# Side-chain replacements in a helical minibinder against MJ0653

The site on MJ0653, an uncharacterized protein from Methanocaldococcus jannaschii, poses a problem of mixed chemistry. Isoleucine, leucine and tyrosine side chains lie among glutamates and a lysine, so a binder has to cover nonpolar surface while leaving the neighboring charges with either water or a partner. All structures and outcomes here are computed predictions, and none comes from an experiment.

Target sequence: MKIACDIPVSEVMSFPVIKATKNMSIYDIANIMTENNIGAVVIVENNKPIGIVTERDIVKRVVSKNLKPKDVLAEEVMSKKIITIPQNASITEAAKIMATHGIKRLPVVKDGELVGIVTQSDIVRVSPELLEIVIEYASITPEEKEVISLDTDEFSEEYINGICENCGYQGRVRLYQGRYLCDECIEEFEEKEE

Starting binder, 70 residues: HRRRLTREEIEAIGYRQYLRAKRRLLAIVERRAGRQSRAFVRLLEQLADDLAKDFMRQFIRQVIERQAAQ

The two are predicted to dock like this:
């Protein structure tokens, strides 16, 4: 029995590869999407991926702006931050990239040229476990109390009338490194800490 | 004017974030283990650990960037 993690992305990626050019209108891109039942189109130049246009890009940058799709080019809408994966990389590596970069689709390349696209849907058909891990990772956030605990009150700029815990001066003191100190003592400590 | 955290403090908090993330991801692996080979389960465990370390590194980077911006 083959282990799912050894499966290269070339065995699970979508075929045929659907390509478009940066000079195509969003009208043309939308027709490609509907004709091929896909939600994203990779933009190529010299068969190398240079961007991706998604349905969300069209809604956000064309439809919501009340623009005519024929008047807008793919290069004006596309996401230019492209992360690709070699065709011989494993689906486990694809899942890791999707999780760490927060992306759902990866153009697949051979020698820098586009040969396919692998999606989370492609991964789930082979290993639902990998996709479940990716989704869970996306939901993890820092624990709020630990983030807040980074702001400790070992220092304060508010002065009180008290006694300096270092030299015994009675007067204006403020909290410095957990002790109430006068300005002179604070200045000495700050000079030593450089 | 906020207190700067020491390297030790940042690392300690980061490590707790790593443990939280790892626990959540390994829970998925444990629920799914009976359906898979031991070799595949070990690879899922490694993926969970790799992602938890990535979470910790992102957290630590964000704390350092916040301190640099003050």
């Amino acid at each position: 029995m083959k282990i799912a993690c050894d499966i290269p992305v070339s065995e699970v990626m979508s075929f045929p590869v659907i390509k478009a050019t940066k000079n195509m209108s969003i009208y043309d891109i939308a027709n490609i999407m509907t004709e091929n039942n896909i939600g994203a189109v990779v933009i190529v130049e010299n068969n190398k991926p240079i961007g991706i246009v998604t349905e969300r890009d069209i809604v956000k940058r064309v439809v919501s702006k009340n623009l005519k799709p024929k008047d807008v080019l793919a290069e004006e809408v596309m996401s230019k931050k492209i992360i690709t994966i070699p065709q011989n990389a494993s689906i486990t590596e694809a899942a890791k990239i999707m999780a760490t970069h927060g992306i759902k689709r990866l153009p697949v390349v051979k020698d820098g040229e586009l040969v396919g696209i692998v999606t989370q849907s492609d991964i789930v058909r082979v290993s639902p476990e990998l996709l479940e891990i990716v989704i869970e990772y996306a939901s993890i956030t820092p624990e709020e109390k630990e983030v807040i605990s980074l702001d400790t009150d070992e220092f304060s700029e508010e002065y009180i009338n008290g006694i300096c815990e270092n030299c015994g001066y009675q007067g204006r003191v403020r909290l410095y490194q957990g002790r109430y100190l006068c300005d002179e003592c604070i200045e000495e400590f700050e000079e030593k800490e450089e | 004017h906020r207190r700067r955290l020491t390297r030790e403090e940042i690392e300690a908090i980061g490590y707790r974030q790593y443990l939280r993330a790892k626990r959540r991801l390994l829970a998925i692996v444990e629920r799914r283990a009976g359906r898979q080979s031991r070799a595949f389960v070990r690879l899922l465990e490694q993926l969970a650990d790799d992602l938890a370390k990535d979470f910790m590194r992102q957290f630590i980077r964000q704390v350092i960037e916040r301190q640099a911006a003050q």

The binder has two helices. In the first, Leu25 and Ile28 lie along the target stretch from Glu132 to Ile140, while Arg24, Arg31 and Arg32 pair with its glutamates. In the second, Leu44, Leu47, Leu51 and Phe55 cover a surface that includes target Ile133 and Tyr137. Each candidate is made from the best design so far, called the working design, and compared with it.

## L5Y+R32H+L51V

The model suggests that L5Y+R32H+L51V leaves affinity far lower than before. In the starting binder, Leu5 touches target Leu150, Arg32 pairs with target Glu132, and Leu51 sits against target Lys96, Ala99 and Tyr137. The candidate cannot be placed reliably, so its contacts are unknown. A shorter, branched valine may fill the space at 51 poorly, but the three effects cannot be separated.

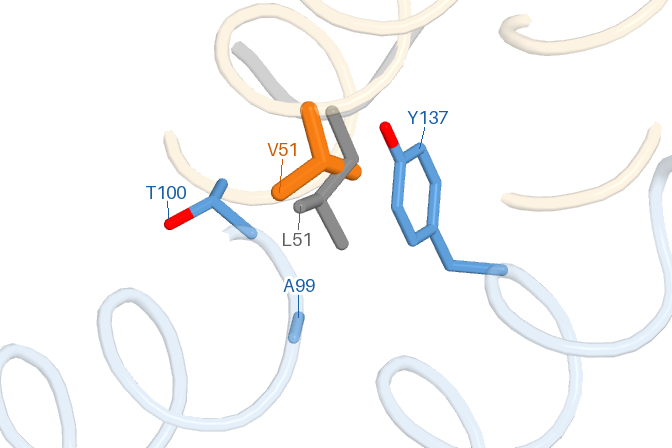
L51V, with the old side chain in gray, the new one in orange, and target Ala99, Thr100 and Tyr137 in blue. These views use one predicted model apiece and draw its polar contacts as dashes; the text counts only contacts that most of the models share.

## Q58E

Carrying Q58E, the binder forms a predicted interaction that roughly matches the working design's. Gln58, in the second helix, hydrogen-bonds to target Tyr137, whereas glutamate finds no lasting partner. That bond may be worth little, or new contacts from binder Arg3 and Glu8 may offset its loss. Gln58 stays.

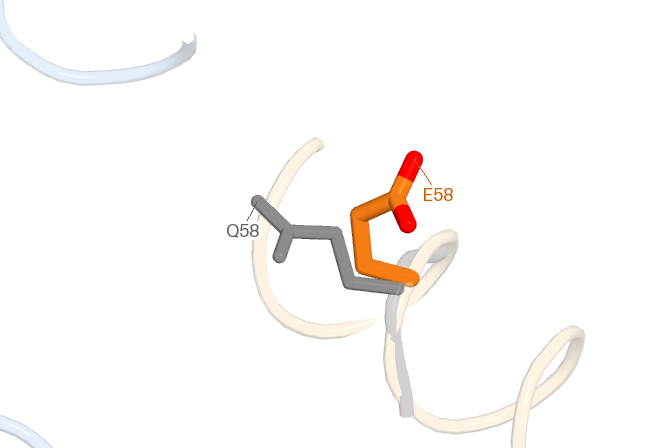
Q58E, with no target residue near enough to draw.

## V63L

The V63L variant is predicted to perform on par with the working design. Val63, late in the second helix, has no consistent contact, and leucine only grazes target Val147. Elsewhere, the binder's N-terminus reaches target Asp151 and its Arg31 loses a salt bridge. Position 63 appears peripheral, and valine remains.

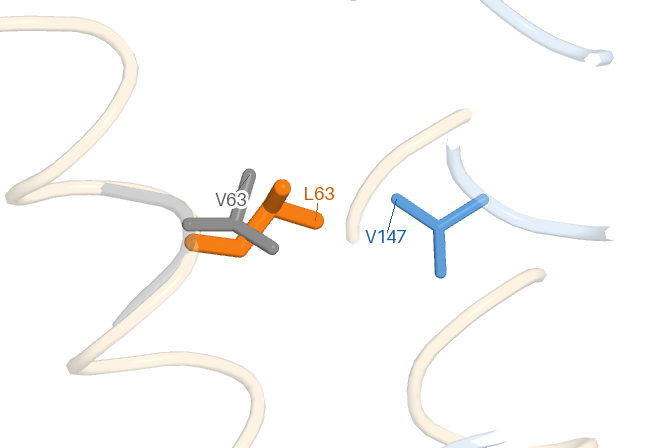
V63L beside target Val147.

## L47M

With L47M, modelled affinity stays about where it was. Leu47, in the second helix, rests against target Lys96 and Ile133. The longer, flexible methionine also reaches target Thr92, Ala95 and Leu130 as the binder shifts. Touching more residues brings no evident benefit, perhaps because holding methionine still has a cost, and it is not adopted.

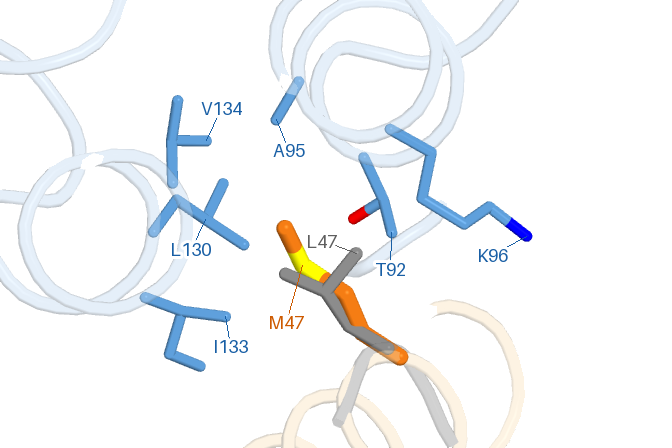
L47M among target Thr92, Ala95, Lys96, Leu130, Ile133 and Val134.

## R3M+R20Y+L51Y

Carrying R3M+R20Y+L51Y, the binder is predicted to interact far more weakly than the working design. Beforehand, binder Arg3 has no regular partner, Arg20 hydrogen-bonds to the backbone of target Thr141, and Leu51 occupies the nonpolar center. No dependable arrangement emerges for the candidate, which is dropped. Both candidates that alter Leu51 fare badly, hinting at a tight size requirement, although each carries other replacements that could be responsible.

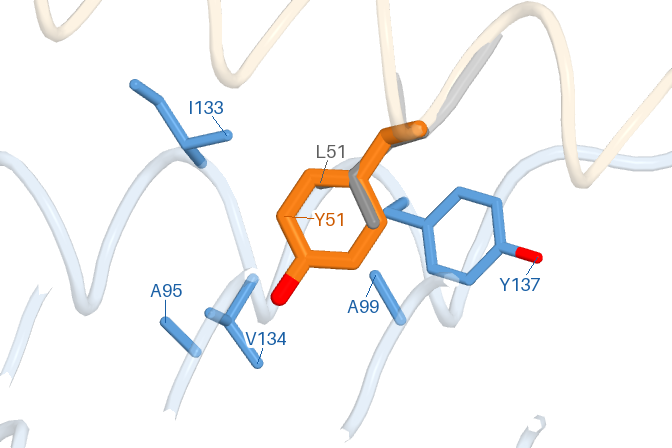
L51Y with target Ala95, Ala99, Ile133, Val134 and Tyr137.

## Q36N

The Q36N variant performs about as well as the working design in the prediction. Gln36, in the loop between the binder's helices, hydrogen-bonds to target Glu129. Asparagine offers the same amide on a shorter stalk and keeps the bond, which plausibly explains the tie. The working design is unchanged.

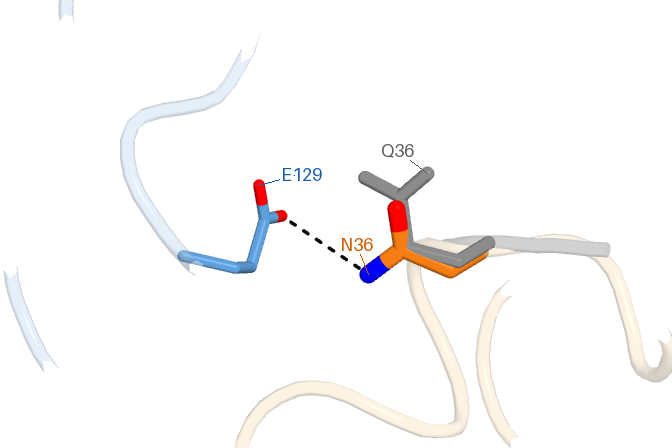
Q36N next to target Glu129.

## Q17F

The model suggests that Q17F makes little difference to affinity. Gln17, in the first helix, hydrogen-bonds to target Glu146, while phenylalanine merely brushes target Ile148. The binder moves, its His1 meeting target Glu165 as its Ala21 and Leu25 leave target Ile140. These gains and losses may cancel, and glutamine is retained.

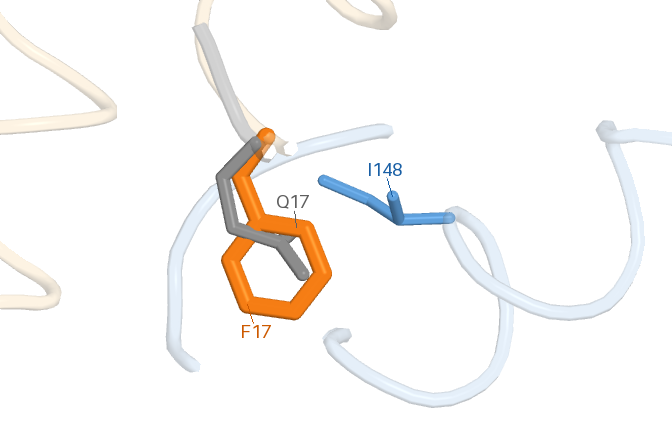
Q17F near target Ile148.

## R31Y

With R31Y, the computed interaction is about as strong as the working design's. Arg31, near the end of the first helix, forms a salt bridge with target Glu132, and tyrosine makes no persistent contact in the shifted complex. The bridge may be dispensable because binder Arg32 serves the same glutamate, though new contacts from binder His1 complicate that reading. Arg31 stays.

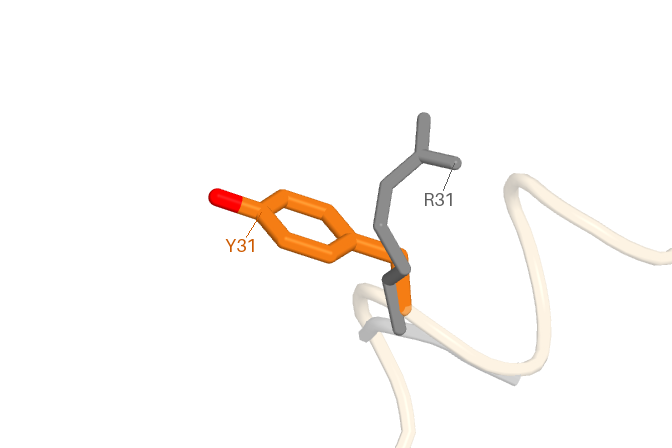
R31Y, with no target residue within drawing range.

## Q58Y

The Q58Y variant is expected to bind on par with the working design and is not kept. Tyrosine trades the hydrogen bond to target Tyr137 for contact with target Pro142, and the binder shifts so that its Ala21 and Leu25 lose target Ile140. With amide, acid and aromatic side chains all comparable, position 58 looks permissive.

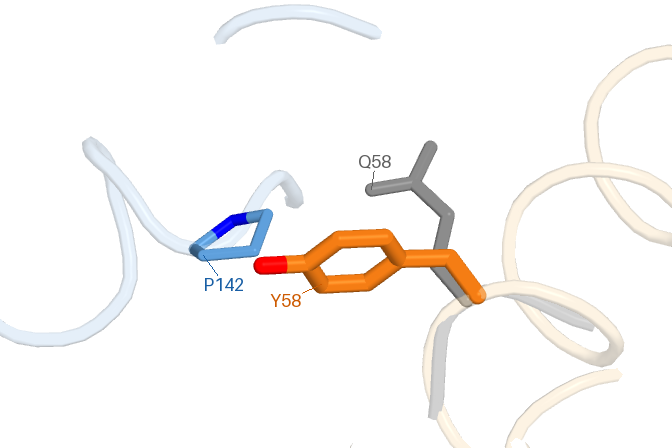
Q58Y beside target Pro142.

## Q36L

The model suggests that Q36L leaves affinity higher than before. The loop residue gives up its hydrogen bond to target Glu129 and lies against that residue instead. Binder Phe40 gains target Leu130, binder Leu43 moves from target Cys5 to Asp6, and binder Leu44 loses target Glu129.

Glutamate has nonpolar carbons beneath its charged tip, and covering them may be worth more than a hydrogen bond that water can also supply. This would fit leucine outperforming glutamine where asparagine does not. Q36L enters the working design.

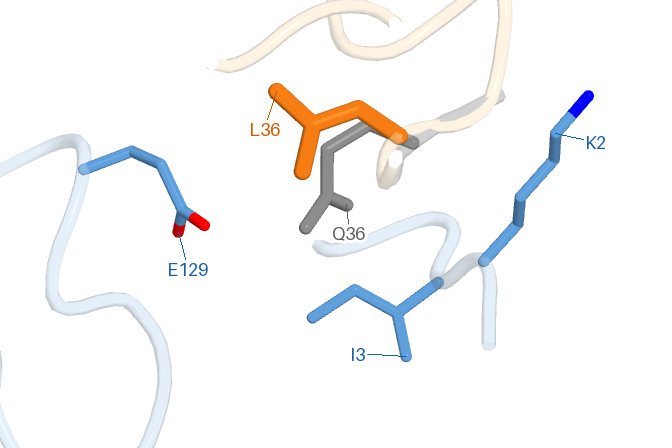
Q36L with target Lys2, Ile3 and Glu129.

## I13L

Carrying I13L, the binder roughly matches the working design in predicted strength. Ile13, in the first helix, has no stable contact in this background. Leucine meets target Ile148 and Asn161 as the binder repositions, but these contacts bring no apparent advantage, and isoleucine remains.

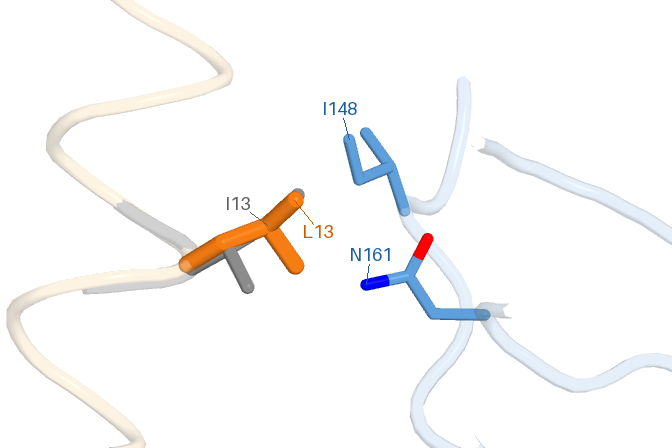
I13L with target Ile148 and Asn161.

## D54H

The D54H variant is computed to perform level with the working design. Asp54, in the second helix, touches target Thr100 and hydrogen-bonds to target Tyr137. Histidine does both despite a shift of the binder, suggesting that the role needs no negative charge. This candidate is set aside.

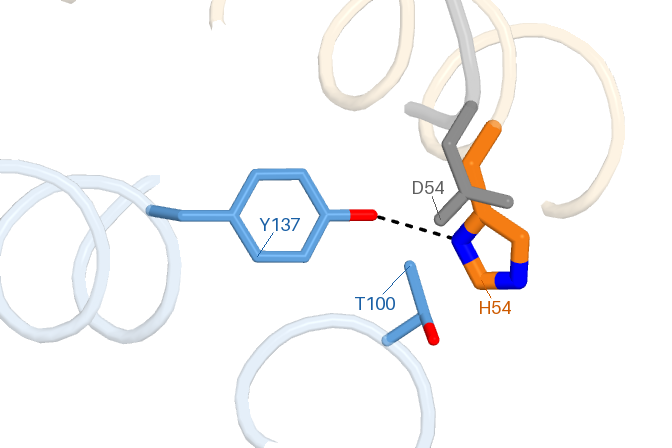
D54H with target Thr100 and Tyr137.

## Y15I+L25M+L36N

Modelled affinity falls with Y15I+L25M+L36N, and the working design stands. In the shifted first helix, Ile15 reaches target Glu157 and Ile160, where tyrosine had no regular contact. Binder Met25 keeps target Glu136 and Tyr137 but exchanges Ile140 for Ile133, and binder Asn36 hardly reaches target Glu129.

The binder also loses its Arg31 salt bridge and the backbone hydrogen bond between its Phe55 and target Tyr137. Returning an amide to position 36 probably contributes to the decline, but its share is not isolated.

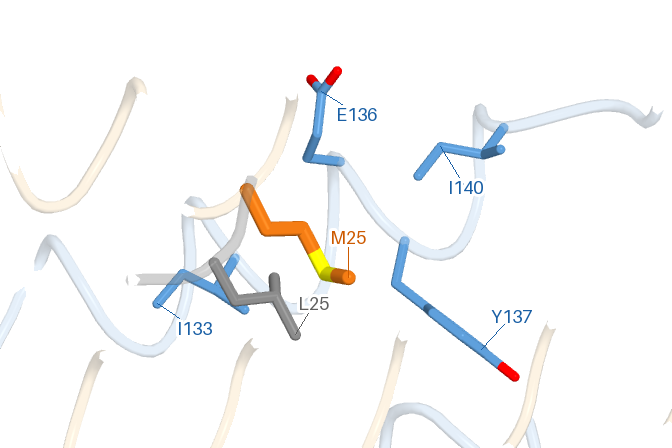
L25M among target Ile133, Glu136, Tyr137 and Ile140.

## E8A+R35S+D54H

Carrying E8A+R35S+D54H, the binder forms a slightly stronger predicted interaction than the working design. Position 8, in the first helix, has no lasting contact before or after. In the loop, Ser35 only skims target Glu129, with which arginine formed a salt bridge. Binder His54 preserves the contacts with target Thr100 and Tyr137, and binder Phe40 gains target Ala4 and Asp6.

Contacts at the replaced positions do not explain the gain. D54H alone is neutral, which points to the other replacements or to the combination. All three are carried forward.

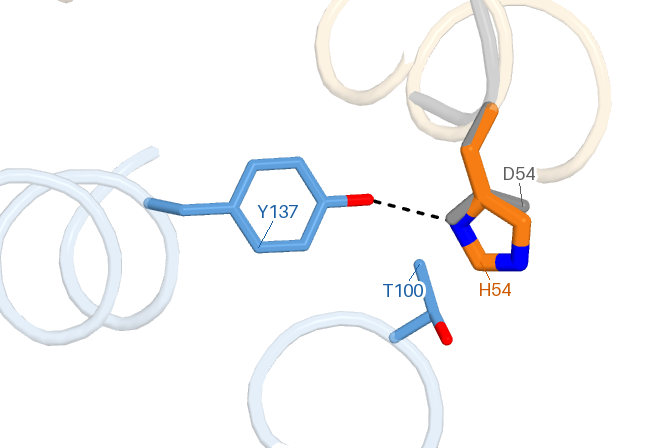
D54H, one of this candidate's replacements, with target Thr100 and Tyr137.

## I13L in the updated background

Here the I13L variant is again predicted to perform on par with the working design. Binder Ile13 now lies against target Glu146, Val147 and Leu150, whereas leucine meets target Glu165 in a shifted arrangement. The same replacement thus gives different contacts in two backgrounds, so these particular contacts deserve limited trust. Ile13 stays.

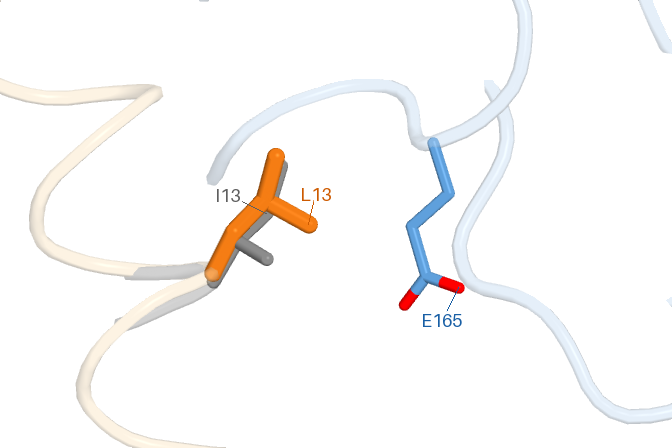
I13L near target Glu165.

## L43R

The model suggests that L43R raises affinity for the target. Leu43, in the second helix, rests against target Asp6, placing a hydrocarbon beside a carboxylate. Arginine forms a salt bridge with that same residue. With no other contact changes evident, the better match of charge is the likely cause, and L43R joins the working design.

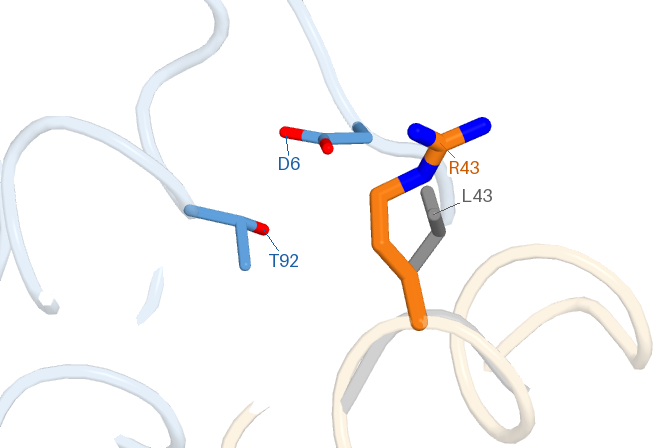
L43R with target Asp6 and Thr92.

## R24Y

With R24Y, the predicted interaction is far weaker than the working design's. Arg24, in the first helix, forms a salt bridge with target Glu136, hydrogen-bonds to target Ser139 and lies against target Ile140. The tyrosine candidate has no trustworthy placement and is rejected.

This single replacement ties the loss to position 24. A rigid, neutral ring presumably cannot reproduce arginine's combination of charge, hydrogen-bond donors and flexible nonpolar stem.

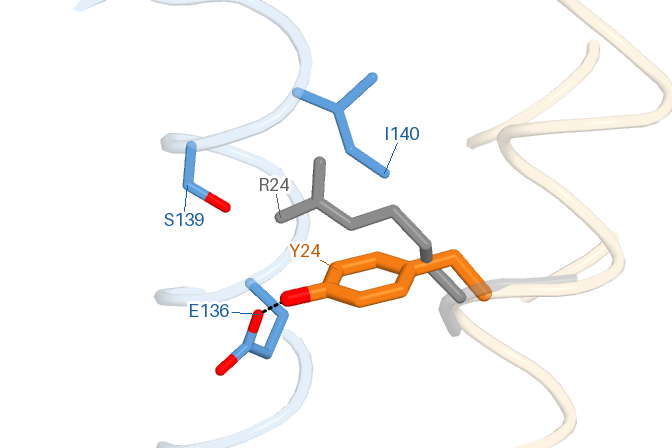
R24Y with target Glu136, Ser139 and Ile140.

## R32H

The R32H variant is expected to perform much like the working design and is not adopted. At the end of the first helix, histidine maintains contact with target Glu129 and substitutes a hydrogen bond for the salt bridge to target Glu132. A polar partner seems sufficient here. This casts suspicion on the other replacements in L5Y+R32H+L51V, although the background differs.

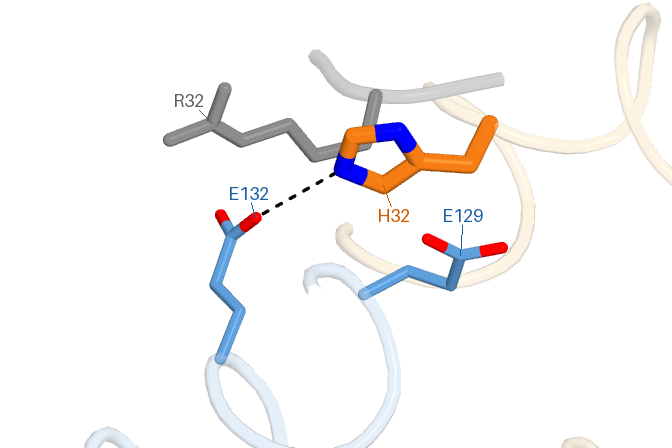
R32H with target Glu129 and Glu132.

## R16Y

The model suggests that R16Y leaves affinity about where it was. Arg16, in the first helix, forms a salt bridge with target Glu146. Tyrosine instead hydrogen-bonds to target Glu143 and touches target Ile148, while binder Phe40 and Leu44 lose target Leu130. The new contacts may compensate for those lost, and arginine remains.

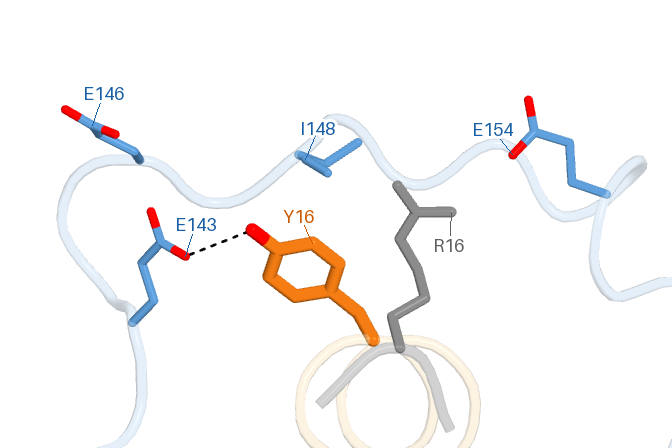
R16Y with target Glu143, Glu146, Ile148 and Glu154.

## The resulting design: E8A+R35S+Q36L+L43R+D54H

The best design overall is predicted to bind far better than the start, and its interface is modelled with confidence.

Final sequence: HRRRLTRAEIEAIGYRQYLRAKRRLLAIVERRAGSLSRAFVRRLEQLADDLAKHFMRQFIRQVIERQAAQ

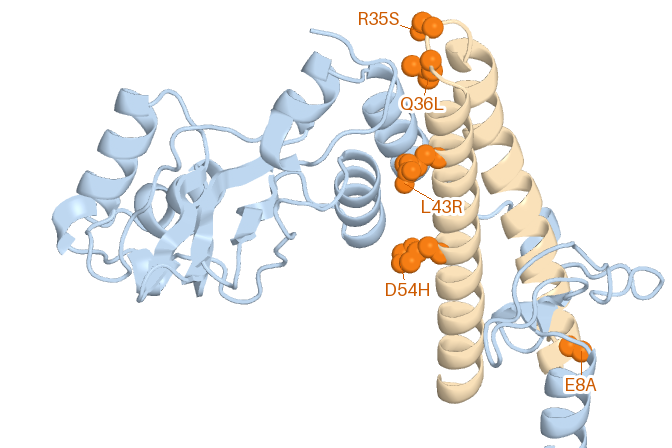
The final complex, with the target in pale blue, the binder in pale orange, and side chains that differ from the start as orange spheres.

## What this target wants from a binder

The predictions favor a nonpolar center over target Leu130, Ile133, Tyr137 and Ile140. Binder Leu25, Ile28, Leu44, Leu47 and Leu51 supply medium-sized aliphatic side chains, flanked by the rings of Phe40 and Phe55. Several of these are never varied, so their importance is inferred from contacts alone.

Around that center, each acidic residue needs individual treatment. Arginine is favored at binder position 24, facing target Glu136, and at 43, facing target Asp6. At binder position 36, however, leucine against target Glu129 is preferred to a hydrogen-bonding amide. Binder Asp50 complements target Lys96, while binder positions 32 and 54 accept histidine, which preserves a polar link.

The predictions argue most directly against tyrosine in place of binder Arg24, and more tentatively against shrinking or enlarging binder Leu51. Aromatic replacements at binder positions 16, 17, 31 and 58 offer no predicted gain, and extra contacts from the binder's N-terminus are a poor reason to prefer a candidate, since they repeatedly appear without improving computed binding.